# Reshaping a minibinder against an Arabidopsis FAS1 domain

The target is the FAS1 domain of fasciclin-like arabinogalactan protein 21 from Arabidopsis thaliana.

Target sequence: TLFAIEDASFFNTSSLHPLFLKQLLHYHTLPLMLSMDDLLKKPQGTCLPTLLHHKSVQISTVNQESRTAEVNHVRITHPDMFLGDSLVIHGVIGPFSPL

Starting minibinder: MSGKLLEKAIEFLKEMIEENGGKLEFFKSEEEAYAKLDELVENGLMSKEIKEVLKKIYKKNRKNFSNYFIQIFLLNVILREEQ

Every structure and binding outcome here comes from prediction rather than measurement.

## Around target Glu6 and Phe82

The first step makes two swaps in the starting binder, which is the template until a variant outperforms it. Asn43Lys lies in helix 2, with no lasting target contact, while Asn67Ser replaces a helix 4 residue that hydrogen-bonds to the backbone of target Glu6 and Asp7. Binding holds steady, per the model, so the template stays. Ser67 bonds to the backbone of target Ile5 and rests against target Glu6 and Ala8, apparently an even exchange.

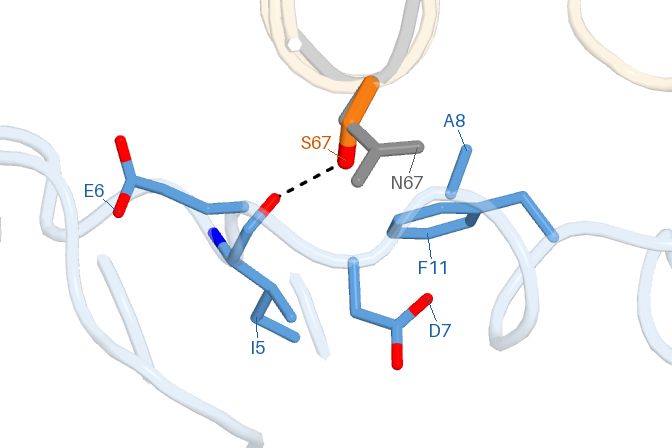
Asn67Ser beside target Ile5, Glu6, Asp7 and Ala8, with the old side chain gray, the new one orange and target residues blue. Each close-up shows one of several predicted models, with close polar atoms joined by dashes; a bond that most other predictions lack is treated as absent in the text.

Next come two loop swaps: Leu24Thr, where leucine touches target Phe11, and Asn61Asp, where asparagine touches target Met81. Our calculations indicate that the pair is neutral toward complex formation, and neither is kept. Thr24 trades its nonpolar contact for a hydrogen bond to the backbone of target Ala8. Asp61 still meets target Met81 but brings a negative charge near target Glu6.

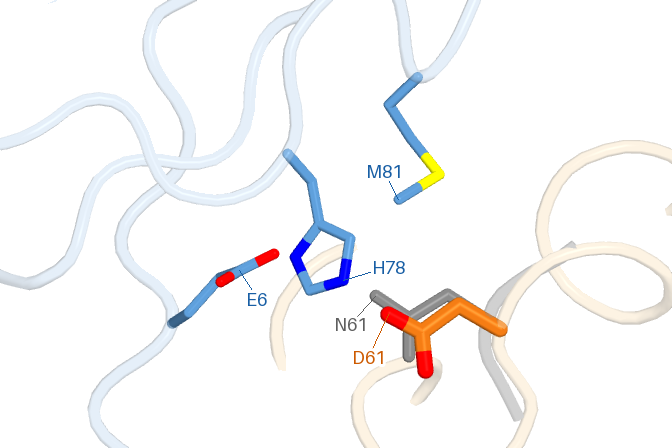
Asn61Asp with target Glu6, His78 and Met81.

Asn61Asp is then paired with Leu13Val, which shortens a helix 1 side chain lying against target Leu16. This leaves the binder's predicted hold as it was, and the template unchanged. Val13 still reaches target Leu16, suggesting that a smaller hydrophobic residue suffices.

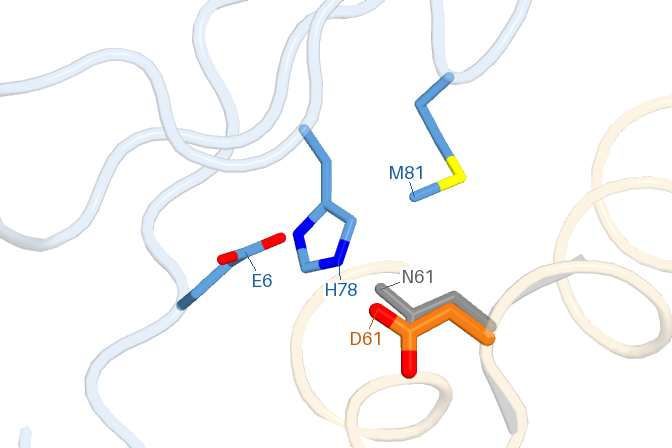
Asn61Asp in this pairing, near target Glu6, His78 and Met81.

The following step combines Glu7Lys, Lys36Tyr and Lys56Glu. Glu7 in helix 1 grazes target Pro18, Lys36 in helix 2 has no regular target partner, and Lys56 in helix 3 leans on target Phe82. With these swaps, modelled binding stays where it was, and none is retained. Glu56 also leans on target Phe82, so that contact may depend more on the side chain's carbons than on its charge.

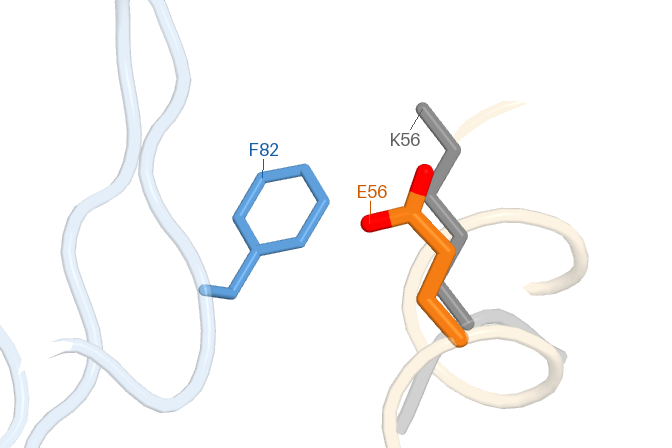
Lys56Glu beside target Phe82.

Ile57Val trims a helix 3 residue touching target Phe82. With it comes Tyr68Arg in helix 4, where tyrosine hydrogen-bonds to target Glu6 and nestles among target Ala4, Met81, Ile89 and Gly91. With the template as the baseline, the pair lowers predicted affinity sharply and is discarded. No reliable bound arrangement emerges, so new contacts cannot be read. A charge in place of an enclosed aromatic ring is the likely cause, though it is not tested alone.

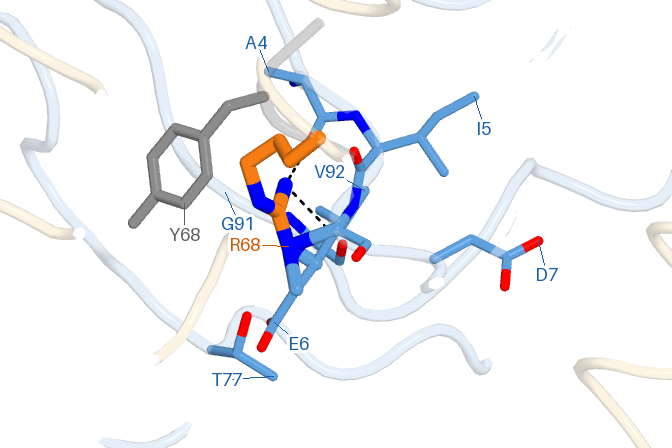
Tyr68Arg, with the old binder laid onto the new pose, near target Ala4, Glu6 and Gly91.

## Around target Pro18, Leu25 and His78

Asn61Asp and Asn67Ser, at the positions facing target Met81 and the target's Glu6–Asp7 backbone, now join Gly3Phe and Phe26Leu, at loop positions without stable target contacts. Binding rises, per the model, and all four enter the template. Phe3 lies against target Pro18, Asp61 hydrogen-bonds to target His78, and Ser67 again bonds to the backbone of target Ile5. Binder Glu82 gains a salt bridge to target Lys22, while binder Tyr68 loses its hydrogen bond to target Glu6. Aromatic rings often sit well on proline, but this step cannot apportion credit.

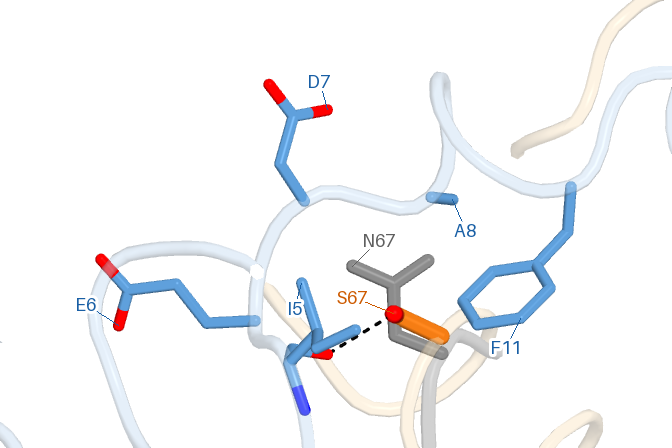
Asn67Ser among target Ile5, Glu6, Asp7, Ala8 and Phe11.

Glu7Asn, Leu13Val and Ile57Val follow, replacing residues that respectively graze target Pro18, touch target Leu16 and, in this template, touch target Met81. They leave the predicted hold slightly tighter and are carried forward. Each keeps its partner, while binder Phe3 adds target Leu19 and binder Leu6 regains target Lys22, perhaps through a small settling of the helices. That Val57 is tolerated here points to Arg68 as the earlier problem.

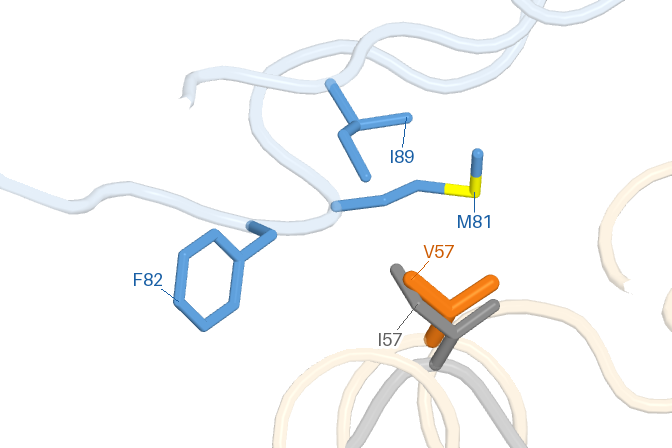
Ile57Val near target Met81, Phe82 and Ile89.

Leu75Val alone shortens a helix 4 side chain that spans target Leu2 and Leu25. When it comes to this swap, computed binding gets worse, so leucine stays. Val75 reaches only target Leu25, and binder Tyr68 loses target Gly91. This hydrophobic patch seems to need leucine's length.

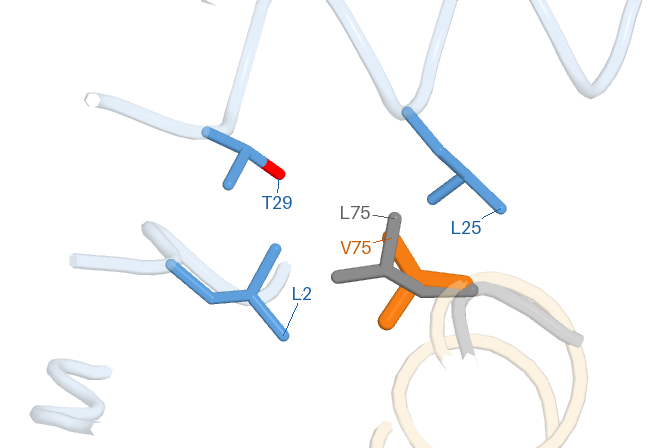
Leu75Val with target Leu2, Leu25 and Thr29.

Asn64Ile replaces a polar loop residue resting on target Glu6. Relative to the template, it lowers predicted affinity and is dropped. Ile64 touches both target Glu6 and His78, but binder Phe3, Leu6 and Ile17 lose contacts elsewhere. A branched, nonpolar side chain probably suits these polar neighbors less well than an amide does.

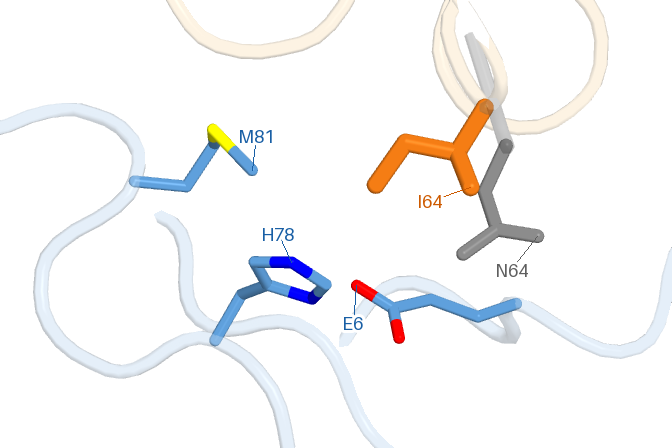
Asn64Ile near target Glu6, His78 and Met81.

## The rim and the helices behind it

Glu25Asp, in a loop, and Ala33Met, in helix 2, change residues that make no sustained contact with the target. Binding rises slightly, per the model, and both join the template. The contacts are unchanged and do not explain the gain.

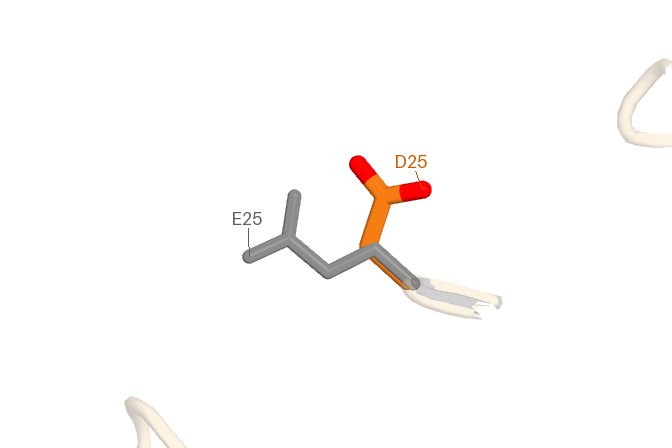
Glu25Asp, with no target residue close enough to draw.

The next step brings Ser2Asn in the opening loop and Lys14Glu and Glu18Lys in helix 1. Only Lys14 engages the target, touching its Leu16 and bonding to that residue's backbone. Our calculations indicate a neutral effect on complex formation, so the template stands. Glu14 merely brushes target Thr13 and Leu16, which suggests that the lysine's contact is dispensable.

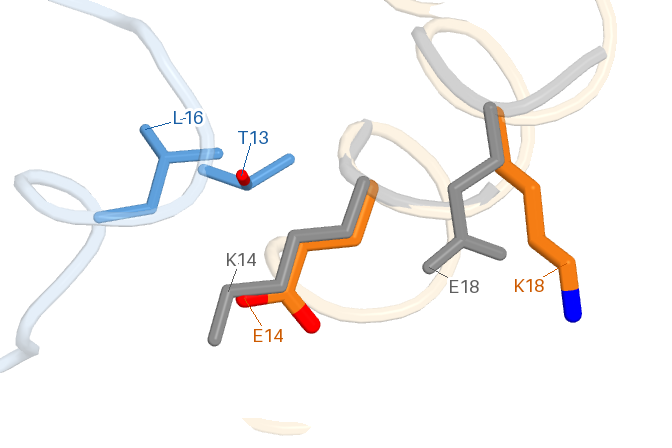
Lys14Glu and Glu18Lys with target Thr13 and Leu16.

Lys56Leu puts a nonpolar residue where lysine meets target Phe82. It leaves the expected hold as it was and is not adopted. Leu56 keeps the same partner, as glutamate did, so this position appears permissive.

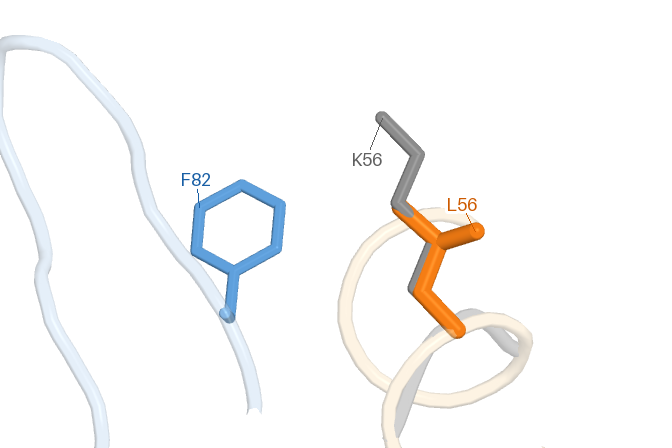
Lys56Leu beside target Phe82.

Met16Ile in helix 1 and Glu32Leu in helix 2 alter residues with no consistent target partner. Here modelled binding gets worse, and both are set aside. Neither new residue engages the target, although binder Ile17 loses target Thr13 and binder Leu75 gains target Thr29. The contacts give no clear explanation; altered packing within the binder is one possibility.

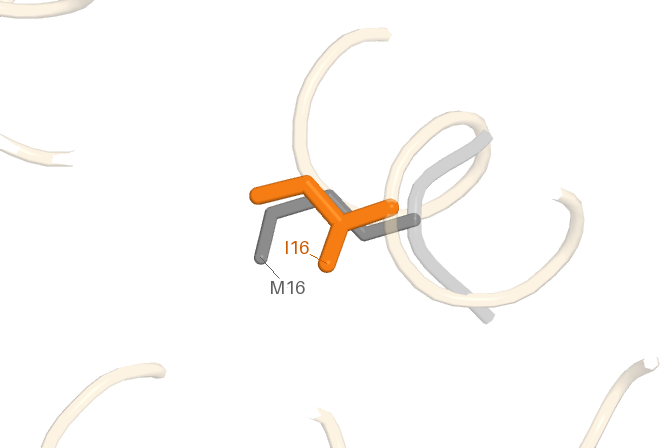
Met16Ile, with no target residue near enough to show.

Leu24Val shortens the loop residue that now lies across target Ala8, Ser9 and Asn12, while Lys56Ile revisits the contact with target Phe82. Against the template, the pair lowers predicted affinity slightly and is not kept. Ile56 retains its partner, but Val24 reaches only target Ala8, making lost reach the likelier cause.

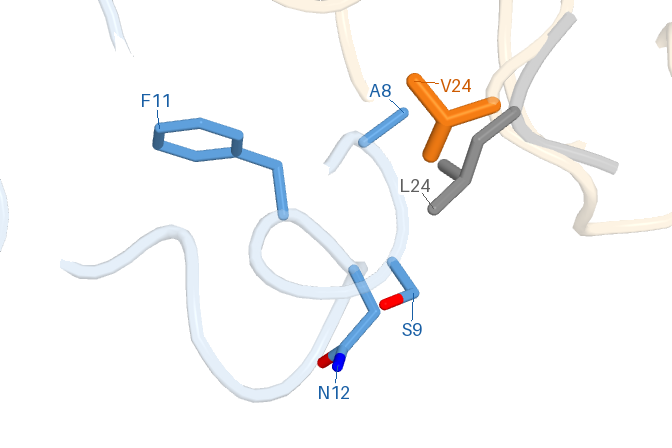
Leu24Val with target Ala8, Ser9, Phe11 and Asn12.

Ala9Gly removes a methyl group from a helix 1 position without lasting target contact. Binding rises a little, per the model, and Gly9 enters the template. No contact changes to account for this, and glycine usually destabilizes helices, so the result offers no general rule.

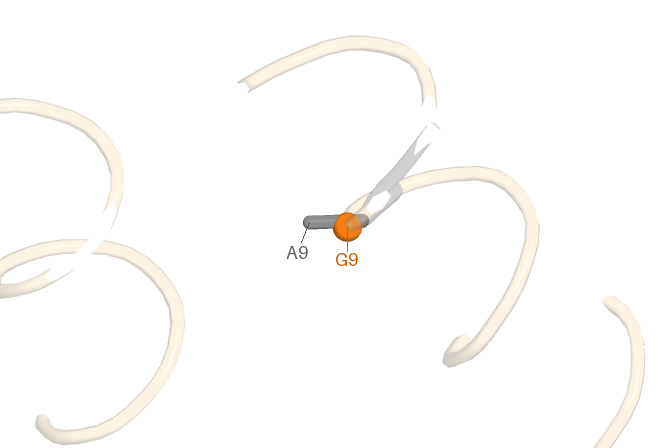
Ala9Gly, with no target residue within drawing range.

Gly9Ala restores that methyl group, alongside Asn7Lys, where asparagine skims target Pro18. Our calculations find the pair neutral toward complex formation, and the template remains. Lys7 rests more fully on target Pro18, while Ala9 stays off the target. Small opposing effects may cancel.

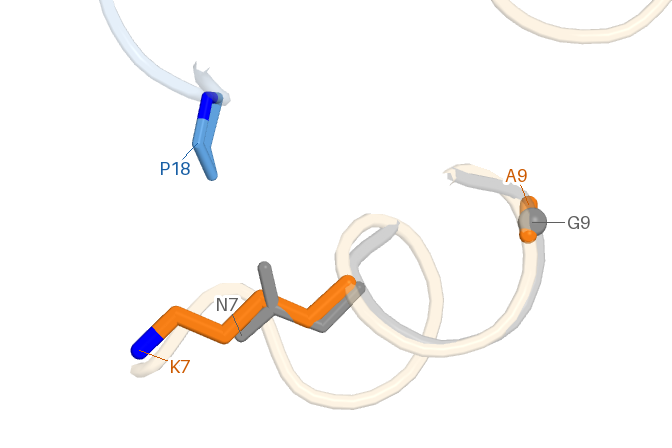
Asn7Lys and Gly9Ala with target Pro18.

## Along the target from Ala8 to His26

Asn7Lys, beside target Pro18, returns with Leu24Asp and Asp25Asn. Leu24 covers target Ala8, Ser9 and Asn12, whereas Asp25 has no regular target partner. The swaps leave the predicted hold looser and are discarded. Lys7 again meets target Pro18, but Asp24 only grazes target Ala8 and Ser9, where binder Lys23 now makes contact. As with valine, poorer coverage from position 24 may be responsible, although threonine, with its hydrogen bond to the target backbone, was tolerated in the starting design.

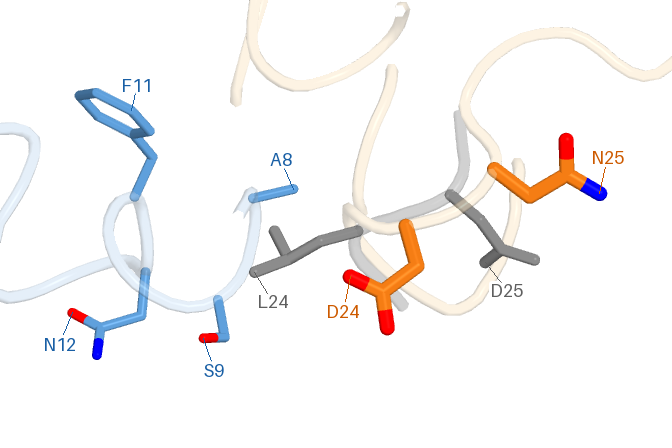
Leu24Asp and Asp25Asn near target Ala8, Ser9, Phe11 and Asn12.

Another step combines Lys14Phe, Val53Met, Leu74Val and Glu82Leu. Lys14 touches target Leu16, and Val53 in helix 3 touches target Phe82 and Leu87. In helix 4, Leu74 brushes target Leu16, Leu21 and Leu25, while Glu82 forms a salt bridge with target Lys22 and a hydrogen bond with target His26. For this set, computed binding gets far worse, and nothing is retained. Phe14 keeps its partner, Met53 adds target Ile89 and Val74 settles on target Leu21 and Leu25. However, Leu82 can make neither polar bond, and binder Phe3 and Leu6 leave target Pro18. These losses plausibly outweigh the added packing, though no single swap can be blamed.

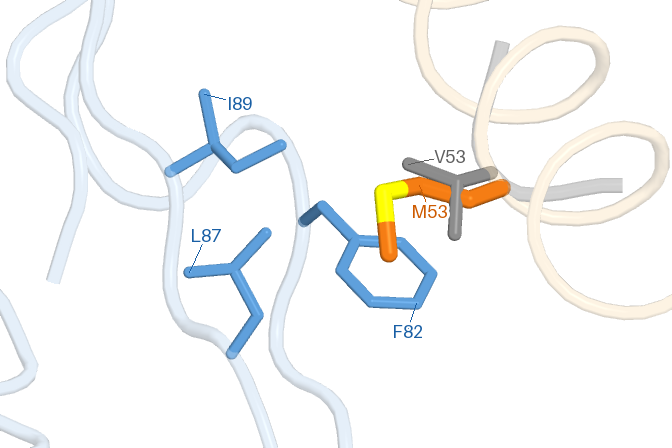
Val53Met with target Phe82, Leu87 and Ile89.

Phe3Gly removes the ring lying against target Pro18 and Lys22. With the template as the baseline, it lowers predicted affinity slightly, so phenylalanine stays. Gly3 makes no stable contact, and binder Glu82 loses its salt bridge. Binder Met1 and Ser2 engage target Lys22 and Pro18 respectively, perhaps softening the loss. This isolated swap supports a modest contribution from the ring.

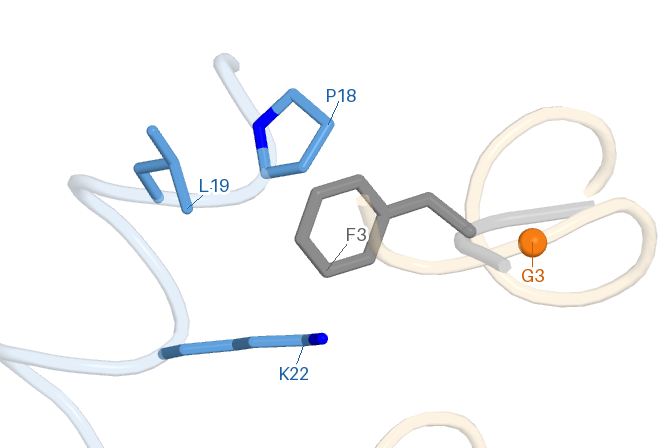
Phe3Gly near target Pro18, Leu19 and Lys22.

## The interface as a whole

The best design carries Gly3Phe, Glu7Asn, Ala9Gly, Leu13Val, Glu25Asp, Phe26Leu, Ala33Met, Ile57Val, Asn61Asp and Asn67Ser. It is predicted to bind far better than the start, with a confidently modelled interface.

Final sequence: MSFKLLNKGIEFVKEMIEENGGKLDLFKSEEEMYAKLDELVENGLMSKEIKEVLKKVYKKDRKNFSSYFIQIFLLNVILREEQ

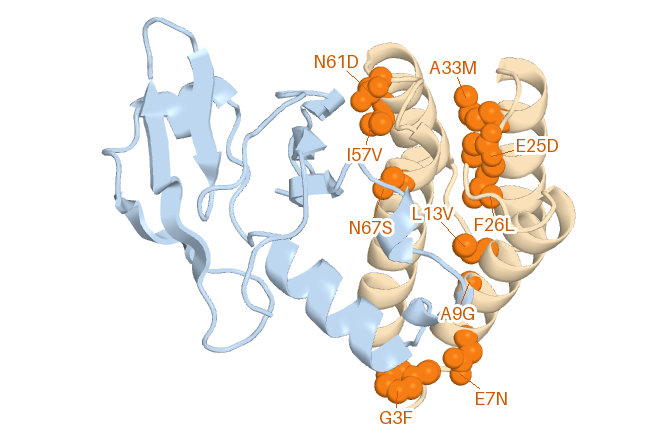
The final complex, with the target pale blue, the binder pale orange and side chains that differ from the start as orange spheres.

The predictions favor an interface built around binder helix 4. They prefer aromatic Tyr68 among target Ala4, Glu6, Met81 and Gly91, and a leucine at position 75 that spans target Leu2 and Leu25. They also appear to favor acidic Glu82 opposite target Lys22 and His26, although positions 68 and 82 are changed only alongside others. Binder Gln71 bonds to the backbone of target Ile5, and binder Ile70, Ile72 and Ile78 add nonpolar packing, but alternatives there are untested.

Around that helix, the models favor a ring at binder position 3 against target Pro18, leucine at 24 over target Ala8, Ser9 and Asn12, and polar asparagine at 64 beside target Glu6. Binder Asp61 and Ser67 supply hydrogen bonds without a demonstrated benefit of their own, while positions 7 and 56 accept varied chemistry. The predictions argue against valine at 75, isoleucine at 64 and glycine at 3 and, less directly, against arginine at 68, leucine at 82 and valine or aspartate at 24.